# A two-helix minibinder for a periplasmic heavy metal sensor

The starting design is a 70-residue minibinder that lays two helices against its target, a periplasmic heavy metal sensor from Desulfofervidus auxilii (possibly just one domain of it).

Target sequence: MLLICVLATMSISWGESFRTFKDVKKQVITLRNWELMQEFNLEGERATEVFNILKKYDDEREKILVKRRQILKNLKEKVENPAIPEEELTKLIKEVKEIDAQLAELKGKEIKALSKVFSIREIGKYVLFMERFPRMMREALRMHRMQKRGLEDK

Starting design: SALKEYERKKTQLESFQKALKKLKKYAAKAKKGSGAKALFYFELKDIIDYYEPAGKKMYEKYEKAEAALQ

Co-folded model of the target and the binder:
């Protein structure tokens, strides 16, 4: 389990101050970049270029994810309502498919941009490295949602 | 049971302390580094400072729970 997820989860479990997902996300990104620098031995101008590429794609990805959350919220509000026409649900499902295609395209663009700085071997290591971070982000979000539900349910 | 709850809290506290100690090791490594690595020291320290107060409060609550079982 990622260090930040452990710290945030245990803090929440013990009733310590409520932490926002935004703070946890920033902390995870800081550790990602530190671990990348260590594992890839990034220095000087090369490190700056890599982190600038990562920041650009992090920012673009967040914009798409905000929109995706809005689409899913709308679908969740409507999917169980028999008064909602199936045509409207079909349109929302199509929007989900299109937004997920945008996320996949963005990932490909990120790897292409990094290939200008990373060798093929380094790209392979990066792909494997980043498999850890989707799991870490889902875990952090799950912990945040559990805290929010605990406040509302109790 | 009260004993099971105490043991669960002990494990959680130990996990928290271990994770925080590892972050402190990262910050120490960054402080001794040069160039881009040294710049991470302040960001890593900010994370440590974010969680350190919670860790102290957790430890105090744990000590009270341990004392109540004695």
């Amino acid at each position: 389990m990622l260090l930040i997820c452990v710290l945030a989860t245990m803090s929440i479990s013990w009733g310590e101050s409520f932490r926002t997902f935004k703070d946890v996300k920033k902390q995870v990104i800081t550790l990602r970049n530190w671990e990348l620098m260590q594992e890839f031995n990034l220095e000087g101008e090369r490190a700056t270029e890599v982190f600038n590429i990562l920041k650009k794609y992090d920012d673009e990805r967040e914009k798409i994810l905000v929109k995706r959350r809005q689409i899913l919220k709308n679908l969740k509000e409507k999917v169980e309502n028999p008064a909602i026409p199936e045509e409207e649900l079909t349109k929302l499902i199509k929007e989900v498919k299109e937004i997920d295609a945008q996320l996949a395209e963005l990932k490909g663009k990120e790897i292409k941009a990094l290939s200008k700085v990373f060798s093929i071997r380094e790209i392979g290591k990066y792909v494997l490295f980043m498999e850890r971070f989707p799991r870490m982000m889902r875990e952090a979000l799950r912990m945040h949602r559990m805290q929010k539900r605990g406040l509302e349910d109790k | 049971s009260a004993l099971k709850e105490y043991e669960r809290k002990k494990t959680q506290l130990e996990s928290f302390q271990k994770a925080l100690k590892k972050l402190k090791k990262y910050a120490a490594k960054a402080k001794k580094g040069s160039g881009a690595k040294a710049l991470f020291y302040f960001e890593l320290k900010d994370i440590i400072d974010y969680y350190e107060p919670a860790g102290k409060k957790m430890y105090e609550k744990y000590e009270k729970a341990e004392a109540a079982l004695q």

Structures and effects on binding are all computed predictions, not measurements.

Near the turn between its helices, the binder gathers Y26, A30, F40 and L44 around the target's W34. Farther along, it meets the target's N-terminal stretch, including L7, M10 and W14. Each trial substitutes binder residues in the running best, initially this design.

## Along the two helices

The binder's L23, in the first helix, only grazes the target's L3, L7 and L31. Can it become polar, as in L23N? The variant is predicted to bind far worse, and no reliable pose emerges. Such light contacts hardly explain this, but leucine may support the binder's own fold, and asparagine is a poor helix former.

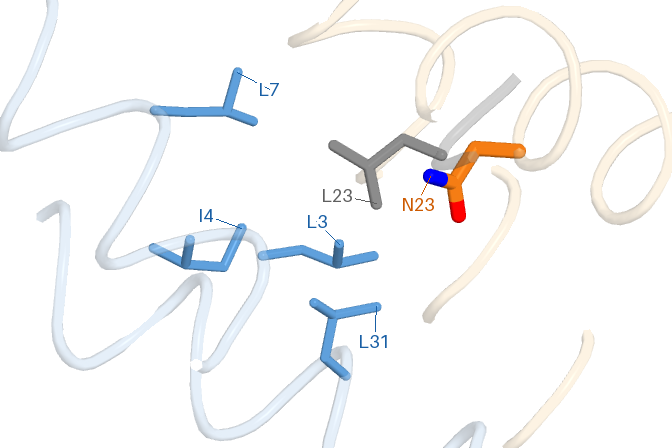
L23N is shown near target L3, I4, L7 and L31, with the designs superimposed, the old side chain gray, the new one orange and target residues blue. Throughout, dashed lines are the polar contacts of just the one model drawn; the text counts only contacts that most of the models share.

In the second helix, A54 rests against the target's E16, and M58 against its M10 and W14. What do A54Q and M58L do together? The pair underperforms badly in silico and cannot be placed with confidence. Glutamine may crowd the alanine's site, or branched leucine may fit less well than flexible methionine.

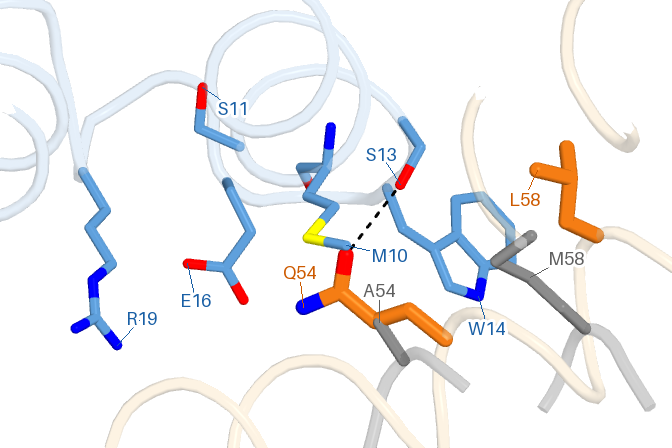
A54Q and M58L are shown with target residues including M10, W14 and E16.

The binder's F16 lies against the target's L7 and M10. Does the added hydroxyl of F16Y matter? This variant is a better predicted binder and becomes the running best. The pose shifts: Y16 meets M143, M146 and Q147 on a helix near the target's C-terminus, while the binder's K9 and Q12 leave target W14. Binder Y26 also gains a hydrogen bond to target E35. Tyrosine plausibly suits this mixed surface, offering a ring to the methionines and a polar tip that tolerates exposure.

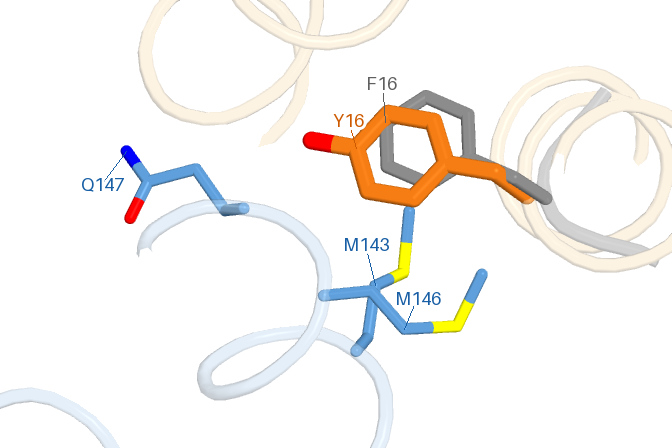
F16Y is shown with target M143, M146 and Q147, with the designs superimposed.

The binder's A36 touches the target's M37, and its I47 lies across target Q27 and T30. How does the more polar pair A36S and I47N fare? It is predicted to bind much worse than the running best. S36 still touches M37, while N47 keeps Q27, loses T30 and hydrogen-bonds to target R19. Binder L44 also parts from target W34. The new bond probably cannot repay the lost nonpolar packing, though either substitution could be responsible.

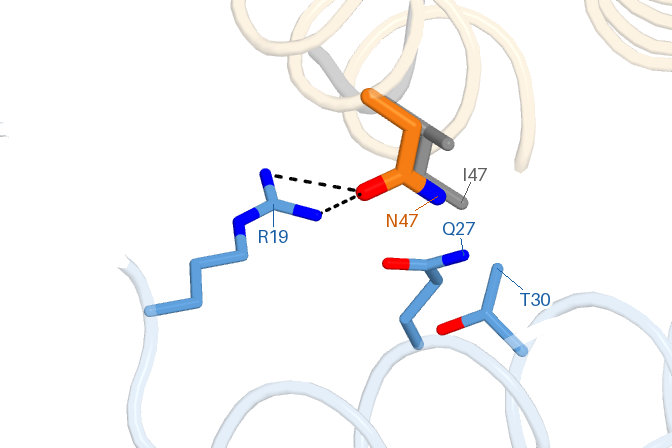
I47N is shown with target R19, Q27 and T30.

In the current pose, binder Q12 leans on target M146, and A36 still touches target M37. What follows from Q12D with A36V? The pair outperforms the running best in silico, and both substitutions are carried forward. D12 keeps M146 and adds a salt bridge to target R149, while V36 reaches target A47 as well as M37. Charge pairing and fuller hydrophobic packing are both plausible contributors, and this trial cannot separate them.

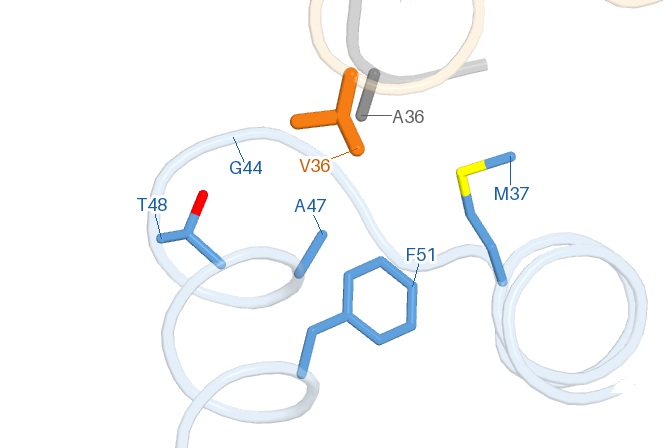
A36V is shown with target M37, G44, A47, T48 and F51.

## Small side chains and polar contacts

The binder's A54 now sits against the target's Q147 and L151. How does the larger side chain of A54I do there? The variant is a poorer predicted binder. The pose shifts, placing I54 against target S11 and E16, and binder D12 trades its salt bridge with target R149 for contacts with M10 and W14. Extra bulk seems to disfavor packing against the target's C-terminal helix.

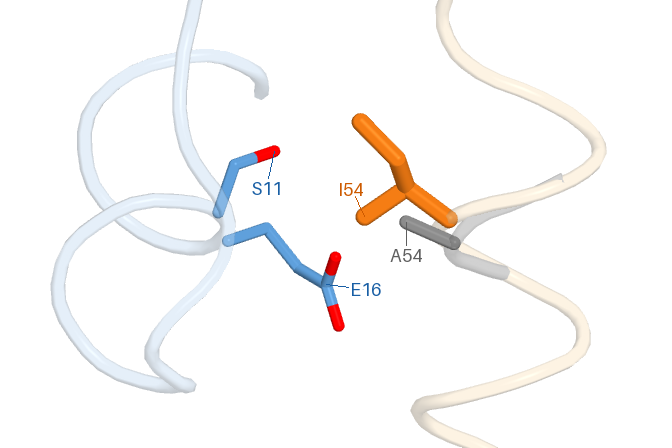
A54I is shown with target S11 and E16, with the designs superimposed.

Binder S15 hydrogen-bonds to target R142 and touches M146. What happens when S15E puts a negative charge there? Predicted binding is about the same, and the running best keeps serine. E15 forms a salt bridge with R142 and retains M146. Exchanging one polar interaction for another may gain little, given the cost of ordering a longer, well-hydrated side chain.

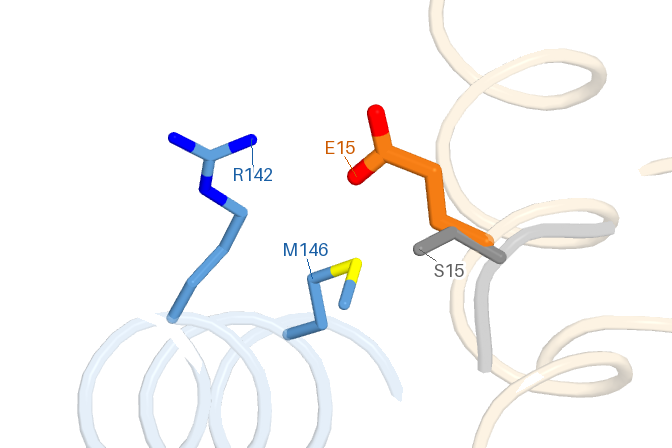
S15E is shown with target R142 and M146.

The binder's A30 nestles against the target's W34. Can glutamine take its place, as in A30Q? The variant underperforms by a wide margin in silico. It adopts a different pose, in which Q30 has no lasting contact with the target. Alanine's methyl group probably permits a close approach to the tryptophan that a longer side chain obstructs.

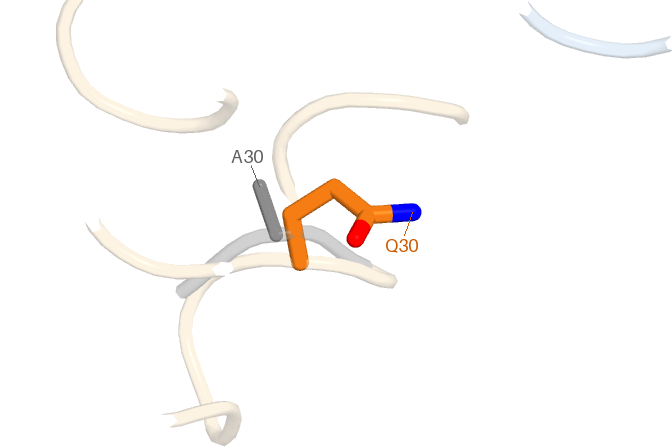
A30Q is shown with the designs superimposed and no target residue near enough to draw.

Binder D12 touches target M146 and pairs with R149. How does the hydrophobic alternative D12M compare? It is predicted to bind worse. M12 keeps the M146 contact, but the salt bridge disappears, as does the hydrogen bond from binder S15 to target R142. This suggests that aspartate's charge is useful here, although it does not reveal how much of the earlier gain came from Q12D.

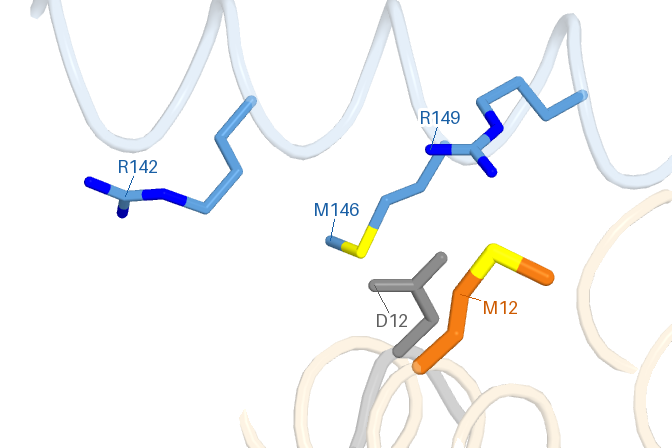
D12M is shown with target R142, M146 and R149.

## Around the rim

The binder's T11 just brushes target R142, while its K61 hydrogen-bonds to the target backbone at R149, G150, E152 and K154. What comes of T11R with K61N? The pair performs about as well as the running best in silico and is not kept. R11 finds no steady partner, and N61 only skims target G150, D153 and K154. The lysine's bonds may be worth little because they involve an exposed, probably mobile chain end.

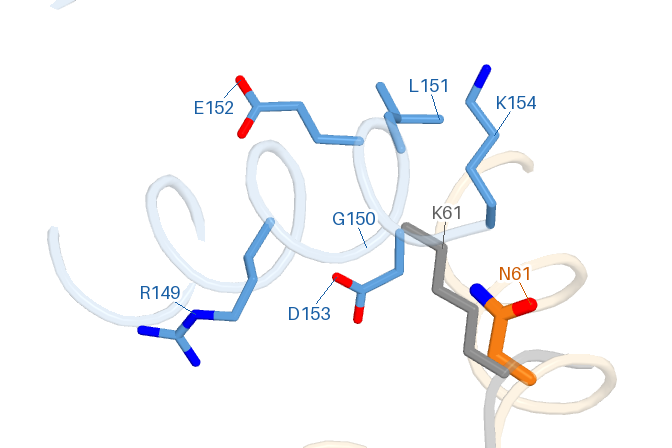
K61N is shown with target residues R149 through K154.

Binder E43 lies against target T30 and hydrogen-bonds to it. Does shortening it with E43D make a difference? The prediction hardly moves, so glutamate stays. D43 keeps the charge but scarcely reaches T30. The hydrogen bond appears dispensable, perhaps because water can serve both partners equally well.

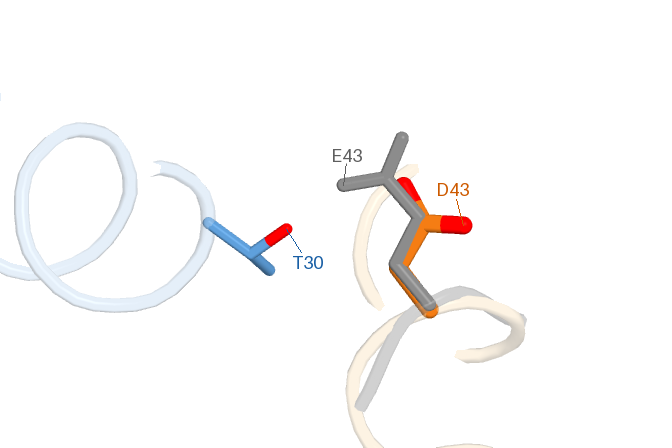
E43D is shown with target T30.

## Near the turn and along the second helix

The binder's K29 lies along target W34 and Q38, and its V36 against target M37 and A47. What is the effect of K29Y with V36E? The result is a poorer predicted binder. Y29 keeps W34 but loses Q38, and E36 makes only glancing contact with target M37, G44 and T48. A carboxylate is likely a poor match for valine's nonpolar site, though the tyrosine may share the blame.

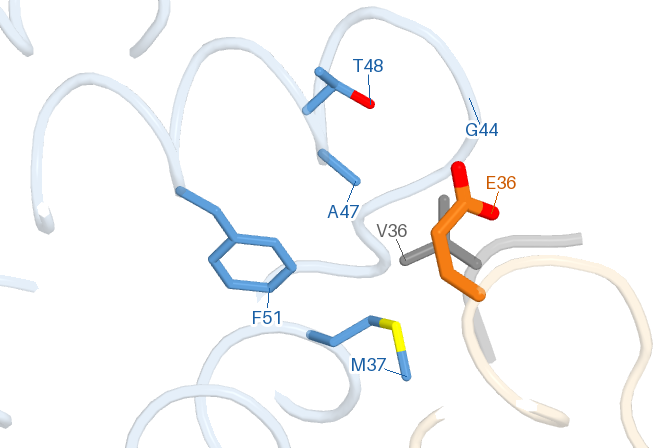
V36E is shown with target M37, G44, A47, T48 and F51.

Binder Y51 hydrogen-bonds to target Q27 and also contacts M143 and Q147, beside the spot where A54 meets Q147 and L151. How do Y51L and A54M fare together? They are predicted to bind far worse. The pose shifts, with L51 on target L7 and M54 on target S11, and binder D12 loses its salt bridge. The shift resembles that with A54I, so bulk at binder position 54 is a suspect, as is losing a tyrosine that spans two target helices.

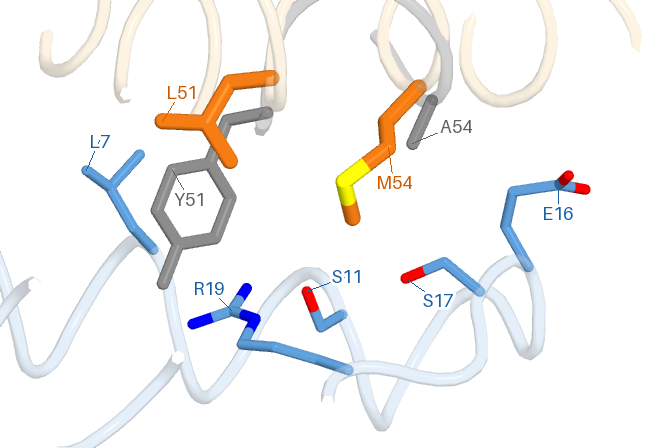
Y51L and A54M are shown with target L7, S11, E16, S17 and R19, with the designs superimposed.

The binder's F40 sits among the target's N33, W34, M37 and F51, while its Y51 links target Q27 with M143 and Q147. What do F40H and Y51V do to the interface? In silico the variant underperforms severely, yielding no dependable pose. Histidine is more polar than phenylalanine, and valine lacks tyrosine's reach and hydroxyl, so either substitution could remove an anchor.

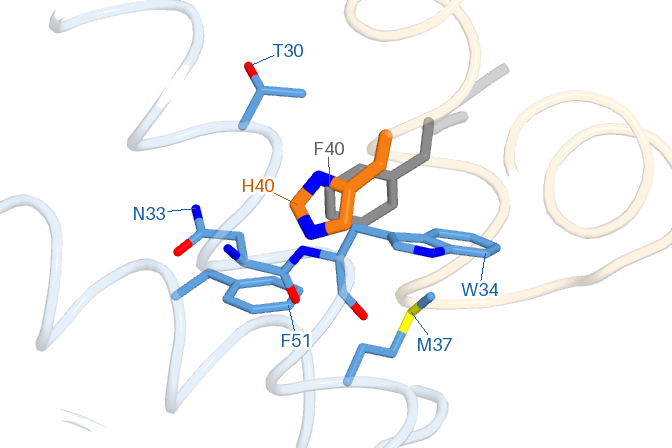
F40H is shown with target T30, N33, W34, M37 and F51, with the designs superimposed.

Binder Y50 hydrogen-bonds to target H144, touches Q147, and bonds to that glutamine through its own backbone. What happens with Y50V? The variant is predicted to bind about equally well and is not adopted. V50 loses the side-chain contacts but preserves the backbone hydrogen bond, which needs no particular side chain. The ring apparently adds little here.

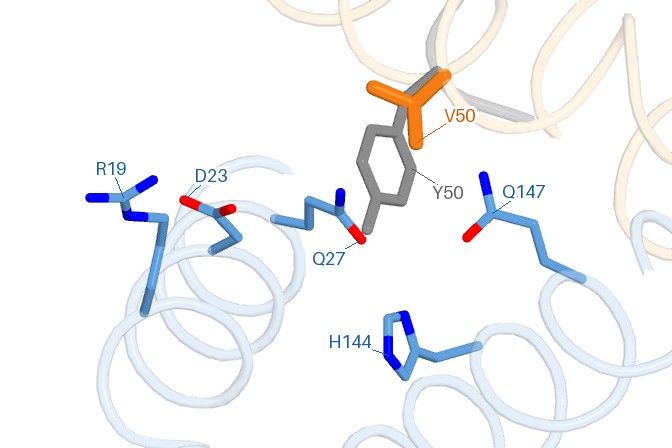
Y50V is shown with target R19, D23, Q27, H144 and Q147.

## The first helix and the flank of the second

The binder's A19 touches the target's M143. What does the added bulk of A19I do? Predicted binding is essentially level, and alanine is retained. I19 still meets M143, now joined by binder L20, but binder S15 loses its hydrogen bond to target R142. The site seems to have room, with gains and losses perhaps cancelling.

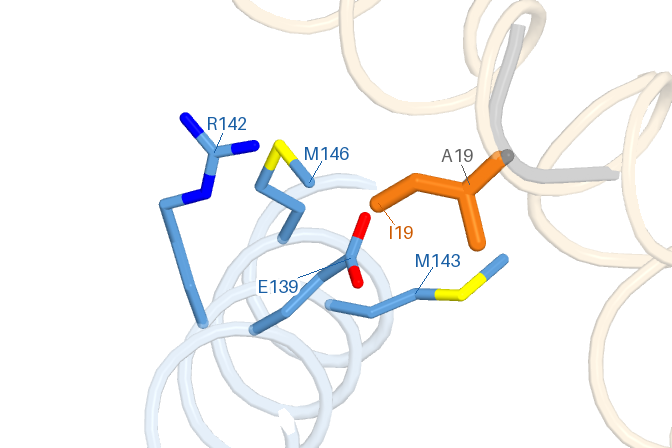
A19I is shown with target E139, R142, M143 and M146.

Binder Y26 lies across target L31, W34 and E35 and hydrogen-bonds to E35, while A30 also contacts W34. What if the aromatic residue moves along the helix, through Y26I and A30W? This is a much poorer predicted binder, with no trustworthy placement. As A30Q suggested, binder position 30 may have no room to spare, but the lost tyrosine contacts could matter too.

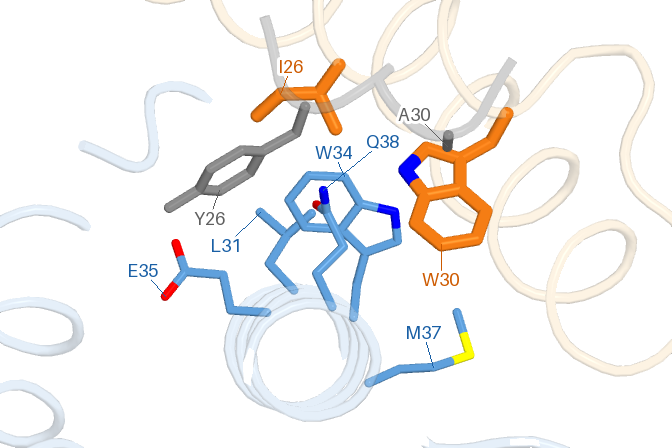
Y26I and A30W are shown with target L31, W34, E35, M37 and Q38.

The binder's K57 rests against the target's L151. How does trimming it with K57A turn out? There is no appreciable change in silico, and the running best stands. A57 loses L151 and only just reaches target G150, suggesting that the flexible lysine contributes little at this edge.

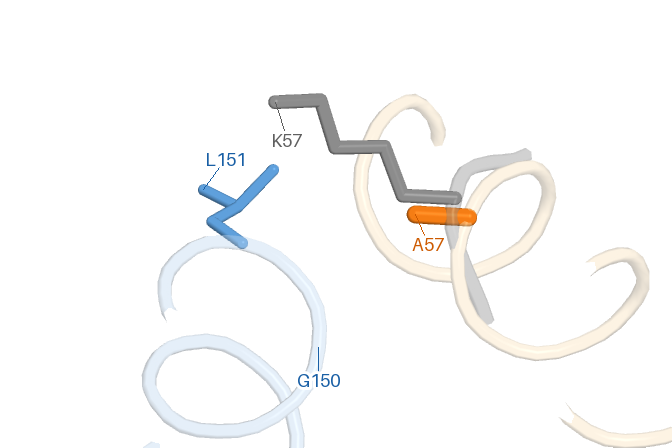
K57A is shown with target G150 and L151.

## What the target wants

The overall best design carries Q12D, F16Y and A36V. It has a confidently modelled interface and is predicted to bind far better than the starting design.

Final design: SALKEYERKKTDLESYQKALKKLKKYAAKAKKGSGVKALFYFELKDIIDYYEPAGKKMYEKYEKAEAALQ

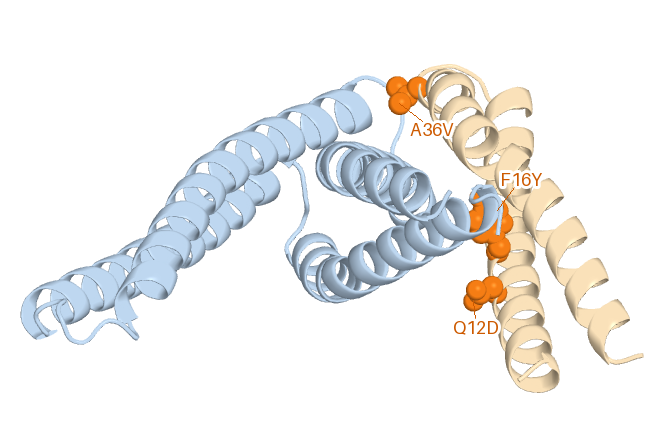
The final complex is shown with the target pale blue, the binder pale orange and side chains that differ from the start as orange spheres.

The predictions favor a binder that spans two target surfaces. Around the target's W34 and M37, they favor a small alanine at binder position 30, flanked by aromatic Y26 and F40 and nonpolar V36 and I47. Against the target's C-terminal helix, they favor tyrosine at binder position 16, aspartate at 12 to pair with target R149, alanine at 54, and Y51 bridging to target Q27. The evidence for binder positions 26, 36, 40, 47 and 51 comes only from paired substitutions, so their individual importance is less certain.

The predictions argue against enlarging the binder's A30 or A54, removing the charge of D12, or putting polar residues in place of L23 and, more tentatively, V36, F40 or I47. Binder positions 11, 15, 19, 43, 50, 57 and 61 tolerate the substitutions tried without a predicted gain. Close fit on the two central surfaces appears to matter more than extra contacts at the rim.